The target is an archaeal protein containing a DUF2769 domain. Its binding site is mostly helical and mixes exposed acidic side chains with a few hydrophobic ones.

Target sequence: MDAFEKLQSELNALSEEERRNEIASMKGECICPDCPTYTQCASENDERLYCFLGKSPECIQSEQGCICPDCPVADKAGLTNIYFCTAGSEKAMRQEK

The binder is a 124-residue nanobody, starting from: AVQLQASGGGFVQPGGSLRLSCAASGFLFHLYAMGWFRQAPGKEREFVSYISYDGSSTYYADSVKGRFTISRDNSKNTVYLQMNSLRAEDTATYYCAKYGGAYDPTAAENYNYWGQGTQVTVSS

Predicted starting complex, target first:
Amino acid sequence: MDAFEKLQSELNALSEEERRNEIASMKGECICPDCPTYTQCASENDERLYCFLGKSPECIQSEQGCICPDCPVADKAGLTNIYFCTAGSEKAMRQEK
Amino acid sequence: AVQLQASGGGFVQPGGSLRLSCAASGFLFHLYAMGWFRQAPGKEREFVSYISYDGSSTYYADSVKGRFTISRDNSKNTVYLQMNSLRAEDTATYYCAKYGGAYDPTAAENYNYWGQGTQVTVSS
Repeated sequence: MDAFEKLQSELNALSEEERRNEIASMKGECICPDCPTYTQCASENDERLYCFLGKSPECIQSEQGCICPDCPVADKAGLTNIYFCTAGSEKAMRQEK
Repeated sequence: AVQLQASGGGFVQPGGSLRLSCAASGFLFHLYAMGWFRQAPGKEREFVSYISYDGSSTYYADSVKGRFTISRDNSKNTVYLQMNSLRAEDTATYYCAKYGGAYDPTAAENYNYWGQGTQVTVSS
């Protein structure tokens, strides 16, 4: 069980209120708004934390560089993928294997 | 609910030492950096120290470098501040806080939960 799988277990064991608070905290650490791939559309819709919440519905259509390897959320969660904003969450990408 | 309970304050003579503790609950403590701030009467709250989620990085205000040491024990959900060589200007209420930002660990606005604080008084 890697760091991501442990975190998923911890999140699933939390109450709904606690889980929402954890998501809010991770959003605060998210550096997606500084990414070259991030758009004004995404900013106006307050999109972030694609690694946990899933890909951008409409606002991000192309890949212009990825800074997720430098992200505190990616580091502590043991994320193994990039371009979550266009490809989907870490969980979703792991399930496609 | 998130709770941060600071303790360990008290009265001490100049040159003395105190160790502050901050017990955390209500969140996944091991995922978040923590900080200590202090506020003297009539002054702005000021940054004291920061520790990364795994303890690998620490940062100190210039006024406390070499005298204060921040540490954490993730198995006990607790962050500590060892204060040595205390001075009158260290007199303040000390607050622990949960970091919730990405960039500036010295900016209080990047901390999303705060403890009630513990009083440290260094008598002259």

All structures and binding outcomes here are computed estimates that have not been tested by experiment. Numbering runs sequentially along each chain, not by an antibody scheme, and residues belong to the binder unless marked as the target's.

At the start, CDR1 lies against target E10, L14, E22, S25, E29 and K76. CDR2 meets target D75 and K76, while CDR3 reaches target S25, E29, I31 and D34.

## Y32W

Does Y32W, in CDR1, favour binding?

It is predicted to, and this design becomes the current lead. Tyrosine hydrogen-bonds to target E22 and rests against E22, S25 and E29. Tryptophan keeps all of this and also reaches target M26 and K76, so its larger ring probably helps by covering more surface while still donating a hydrogen bond. Elsewhere, N112 gains a hydrogen bond to target S25, while L31 and Y103 lose their packing against target K76 and I31, respectively.

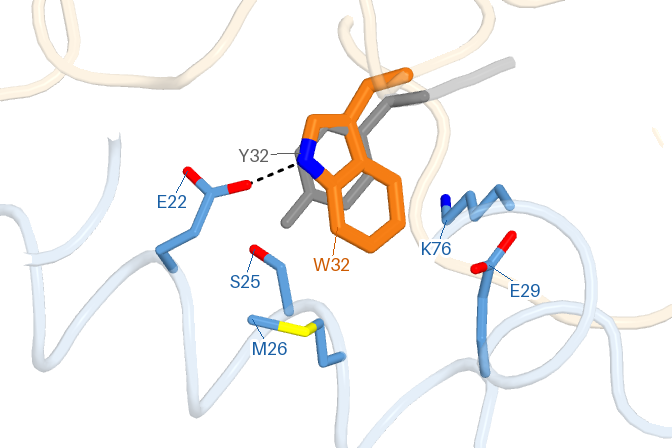
Y32W is shown with the old side chain in gray, the new one in orange, and target E22, S25, M26, E29 and K76 in blue. Here and below, any dashes link polar atoms that lie close in one sampled model; the description keeps to bonds found in a majority of the models.

## E109S

Is adding E109S in CDR3 better, worse or a tie?

Better, by prediction, so the change is kept. Neither side chain contacts the target steadily, though Y103 regains its contact with target I31. Removing a negative charge may suit this acidic site, but any such benefit would be indirect.

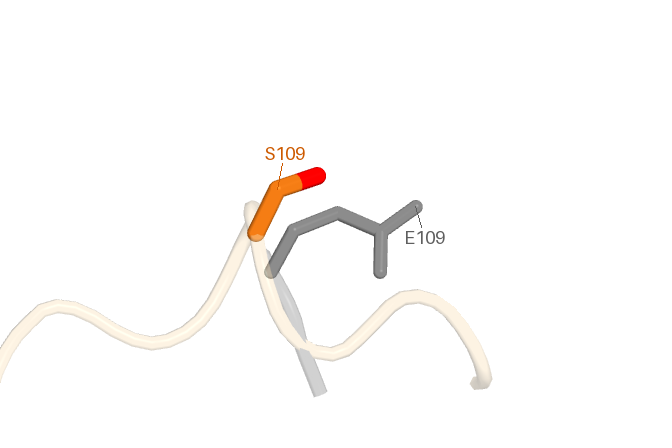
E109S is shown with no target residue near enough to draw.

## F27H

What does F27H, in CDR1, do to binding?

It brings a steep predicted decline. Phenylalanine only grazes target E22, yet with histidine the nanobody cannot be placed reliably on the target. The hydrophobic ring may support the shape of CDR1.

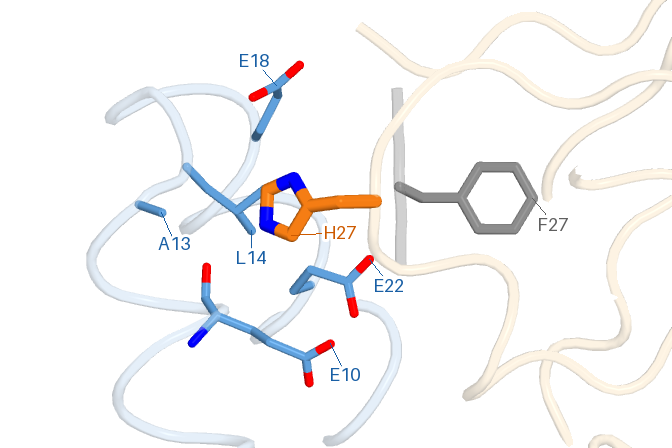
F27H is laid onto the current lead's pose near target E10, A13, L14, E18 and E22.

## F27N

Does F27N, at the same position, favour or disfavour binding?

It strongly disfavours modelled binding. The light touch on target E22 again gives way to an uncertain pose. Asparagine, like histidine, is smaller and more polar than phenylalanine, which fits a structural role for F27.

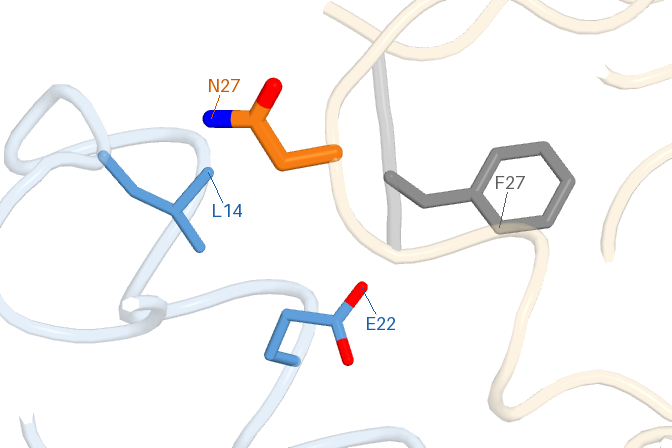
F27N is overlaid on the current lead's pose beside target L14 and E22.

## A102P

How does A102P, in CDR3, compare with the current lead?

It is predicted to be better and is carried forward. Alanine merely brushes target G28 and E29, whereas proline settles against target E29 and I31, although W32 loses contact with target K76. The proline ring adds nonpolar surface and may also stiffen the loop.

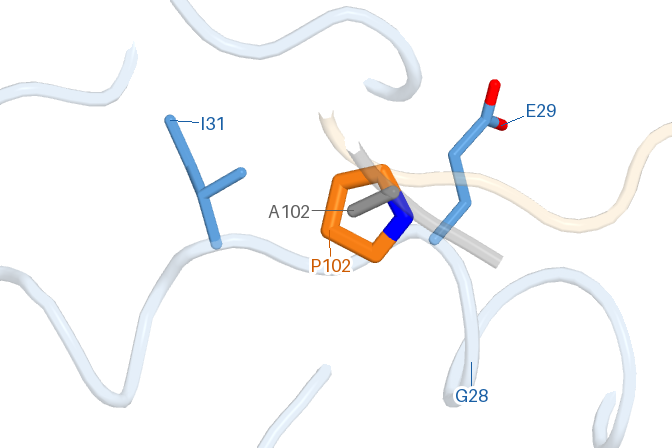
A102P is shown with target G28, E29 and I31.

## L28E

What is the consequence of L28E in CDR1?

A large decline in computed binding. Leucine nestles among target E10, L14 and E22, and its backbone hydrogen-bonds to that E22. With glutamate, no dependable pose emerges, plausibly because a hydrophobic contact is replaced by a negative charge between two acids.

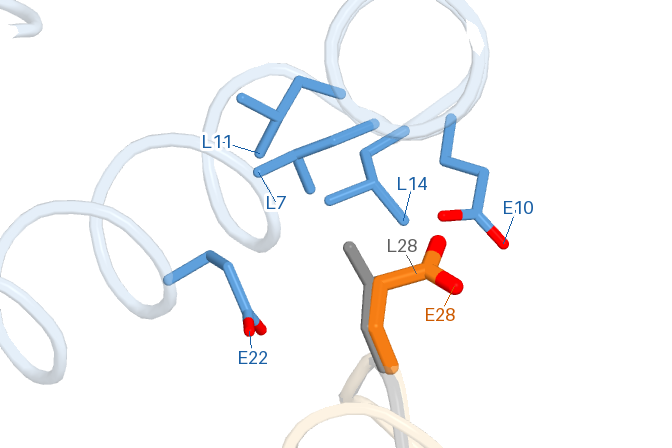
L28E is placed on the current lead's pose among target L7, E10, L11, L14 and E22.

## Y99L

Does Y99L, in CDR3, help or hinder binding?

It is expected to hinder it greatly. Neither residue holds a steady target contact, but P102 and Y103 both leave target I31, and Y103 loses its hydrogen bond to target D34. New contacts from A1, L28 and W32 to target E18, L11 and E22, respectively, do not compensate. The tyrosine may brace CDR3 so that its neighbours can reach the target.

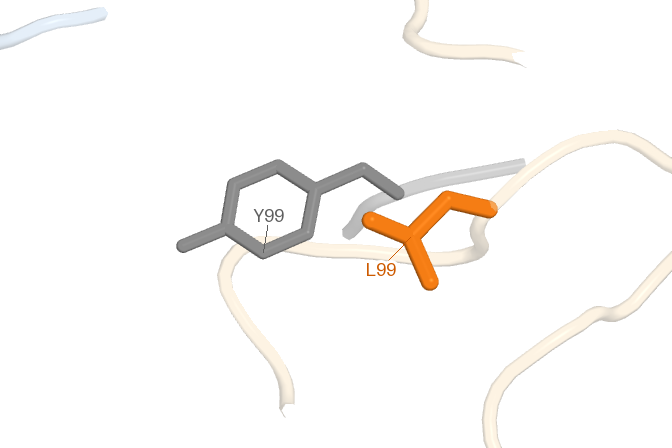
Y99L is shown with no target residue within drawing distance.

## K98Y

Does K98Y, at the base of CDR3, come out better, worse or level?

Far worse, in the prediction. Tyrosine preserves lysine's hydrogen bond to target S25 and adds packing there. However, N112 loses its own bond to that serine, and Y103 slips off target I31. The bulky ring may gain its local contact at the expense of the loop's arrangement.

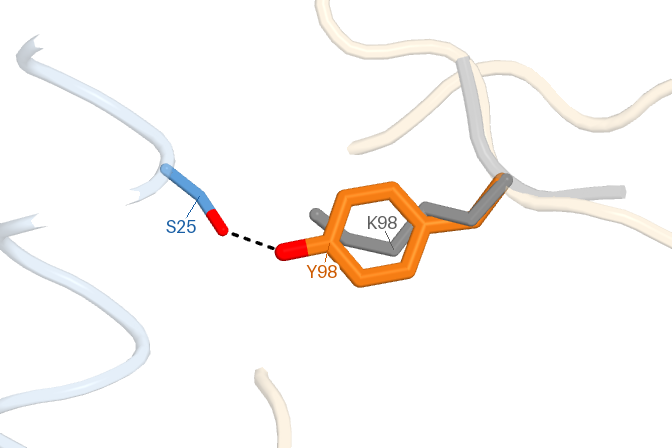
K98Y is shown beside target S25.

## F27H/Y113F

What follows from F27H/Y113F, which pairs changes in CDR1 and CDR3?

A sharp drop in predicted binding. F113 rests against target N21, where tyrosine only skimmed N21 and S25, while H27 loses phenylalanine's faint contact with target E22. The pose shifts: L28 loses its backbone bond to target E22, and H30 and W32 lose packing against target E10 and S25, respectively. L31 reaches target L7, but D54 comes close to the like-charged target D75. Since F27H fares badly alone, it is the likelier cause, and the separate effect of Y113F is unknown.

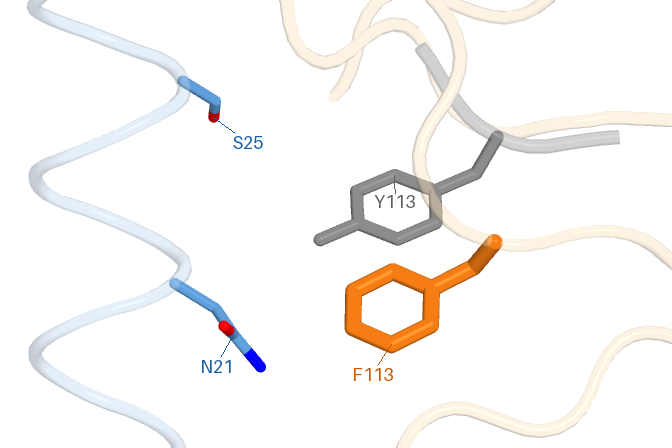
The Y113F change is shown with target N21 and S25.

## G26L

Is binding favoured or disfavoured by G26L in CDR1?

It is heavily disfavoured in the model. Glycine lightly touches target E18, and leucine finds no steady partner. H30 loses packing against target E10 and N112 its bond to target S25, while F27, L31 and W32 gain packing against target L14, K76 and E22, respectively. These mixed shifts do not explain so large a loss.

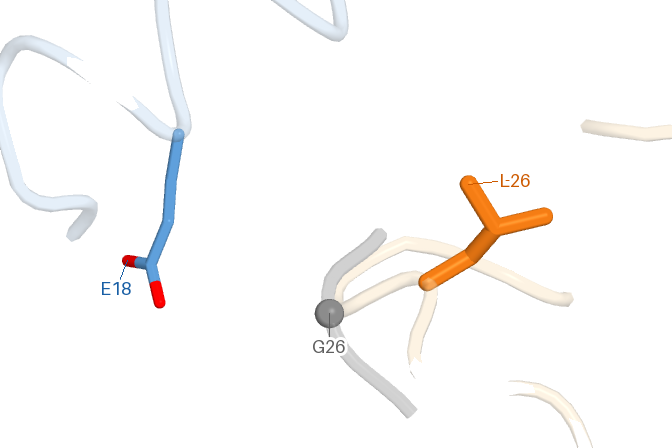
G26L is shown near target E18.

## L31I/K98H

Where does L31I/K98H, spanning CDR1 and CDR3, rank against the current lead?

It ranks better in predicted binding, and both changes are kept. Isoleucine retains leucine's backbone hydrogen bond to target K76 and adds packing against target L7 and K76, while L28 gains target L11. Histidine only grazes target S25, which loses its hydrogen bonds from both position 98 and N112. Extra hydrophobic contact may outweigh those bonds, but neither change can be credited alone.

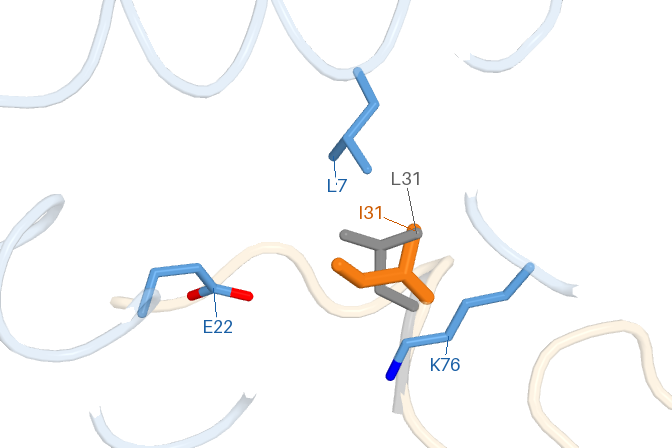
The L31I change is shown with target L7, E22 and K76.

## W32H

What effect does W32H have in CDR1?

A decline in modelled binding. Histidine still hydrogen-bonds to target E22 and packs against it, but gives up tryptophan's contacts with target S25, M26 and E29. Together with the tyrosine comparison, this suggests that ring area matters beyond the hydrogen bond.

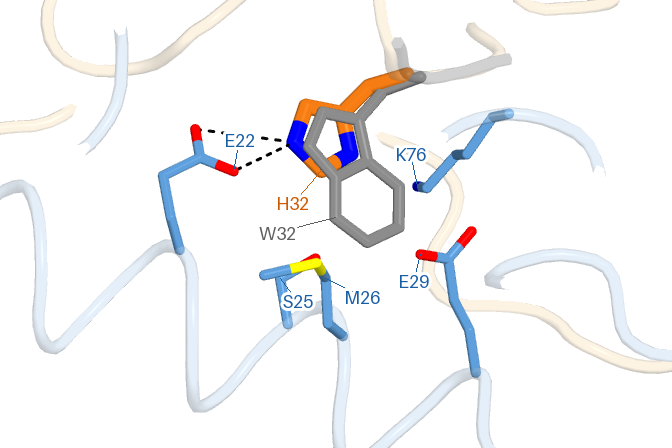
W32H is shown with target E22, S25, M26, E29 and K76.

## G100E

Does G100E, in CDR3, work for or against binding?

Against it, according to the prediction. Glycine barely meets target G28 and E29. Glutamate lies against target S25 and G28 and hydrogen-bonds to the latter's backbone, and N112 regains its bond to target S25. These gains do not explain the result, so the cost may lie in placing an acid near target E29 or losing glycine's backbone freedom.

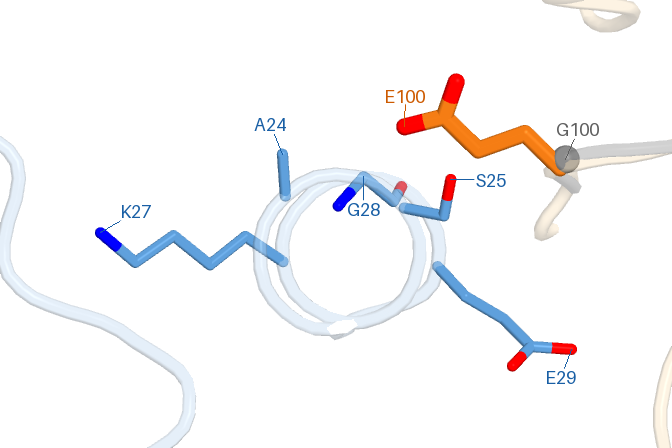
G100E is shown with target A24, S25, K27, G28 and E29.

## Y53R

Is Y53R, in CDR2, better, worse or a tie?

A predicted tie, so the current lead stands. Arginine keeps tyrosine's packing against target K76 and adds a salt bridge to target D75. The cost of shedding water, or the nearby positive lysine, may offset that attraction.

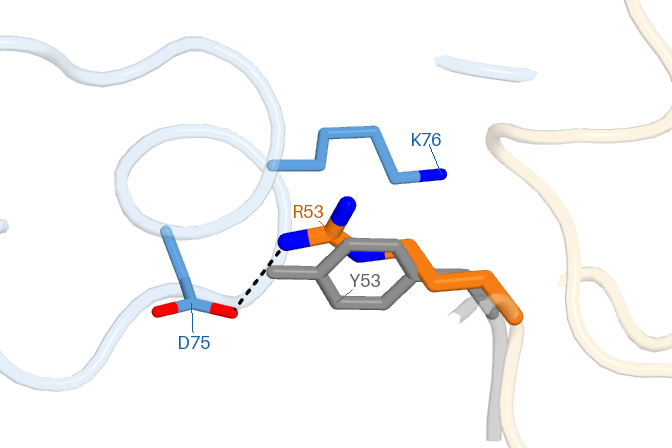
Y53R is shown beside target D75 and K76.

## G26K

What difference does G26K make in CDR1?

Essentially none to computed binding, and glycine stays. Lysine turns a faint touch on target E18 into packing, without a salt bridge. Glycine therefore seems dispensable, and a flexible, positive side chain may suit this acidic neighbourhood better than leucine does in the earlier design.

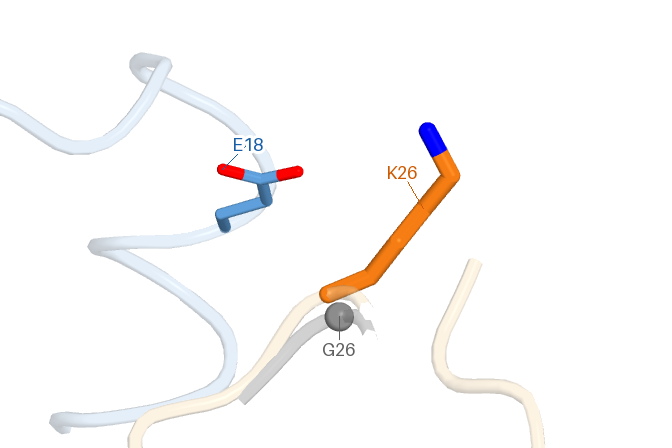
G26K is shown next to target E18.

## Y53W

Does Y53W, in CDR2, favour or disfavour binding?

It is predicted to do neither, and tyrosine is retained. Both rings lean on target K76, and the larger one finds no additional partner.

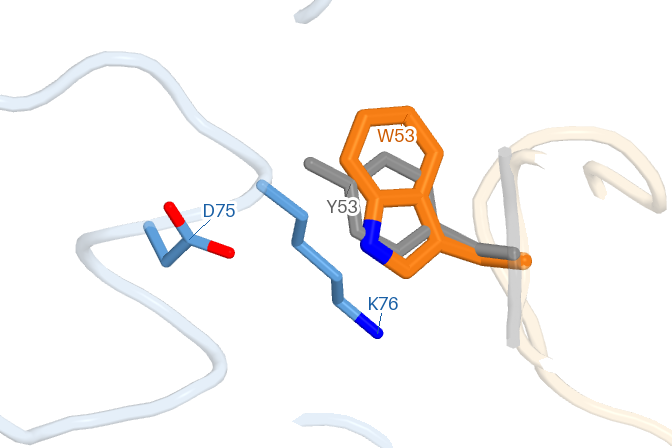
Y53W is shown with target D75 and K76.

## Y103M

How does Y103M, in CDR3, fare against the current lead?

Worse, as modelled. Tyrosine lies against target I31 and hydrogen-bonds to target D34, whereas methionine makes no lasting contact. It lacks both the flat ring and the hydroxyl that appear to suit this pairing of a hydrophobic and an acidic residue.

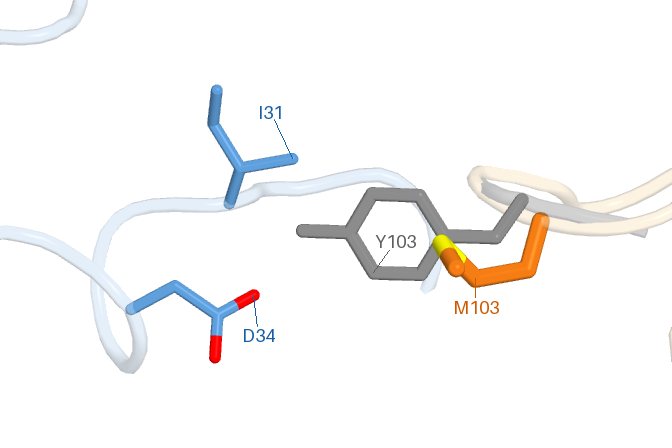
Y103M is shown beside target I31 and D34.

## The resulting design

The best design overall carries L31I/Y32W/K98H/A102P/E109S. It is predicted to bind far better than the start, with a confidently modelled interface.

Its sequence is: AVQLQASGGGFVQPGGSLRLSCAASGFLFHIWAMGWFRQAPGKEREFVSYISYDGSSTYYADSVKGRFTISRDNSKNTVYLQMNSLRAEDTATYYCAHYGGPYDPTAASNYNYWGQGTQVTVSS

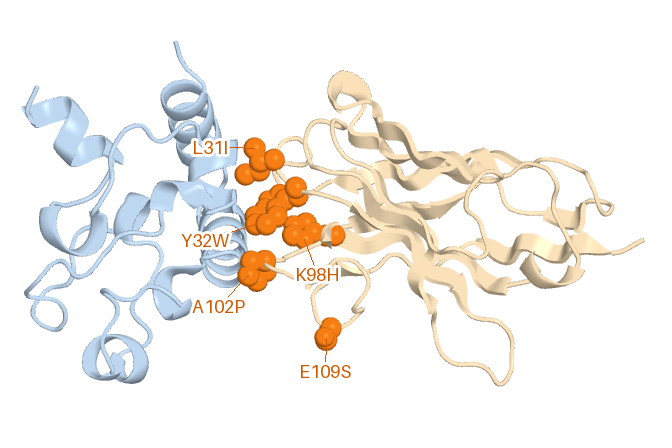
The whole final complex shows the target in pale blue, the binder in pale orange and the side chains that differ from the start as orange spheres.

## What does this target want from a binder?

The predictions favour an interface carried by CDR1 and CDR3. In CDR1, they favour a hydrophobic L28 against target L11 and L14, H30 hydrogen-bonding to target E10, and an aliphatic I31 against target L7 and K76, tested only alongside H98. Position 32 does best with a large aromatic donor that bonds to target E22 while covering target S25, M26 and E29.

In CDR3, they favour proline at 102 and tyrosine at 103 around target I31, with the tyrosine bonding to target D34, and serine over glutamate at 109. Position 53 in CDR2 is more permissive, accepting tyrosine, tryptophan or arginine against target K76.

They argue against glutamate at 28 or 100, leucine at 26 and tyrosine at 98. They also favour keeping the aromatic F27 and Y99, which make little or no target contact but may hold the binding loops in shape.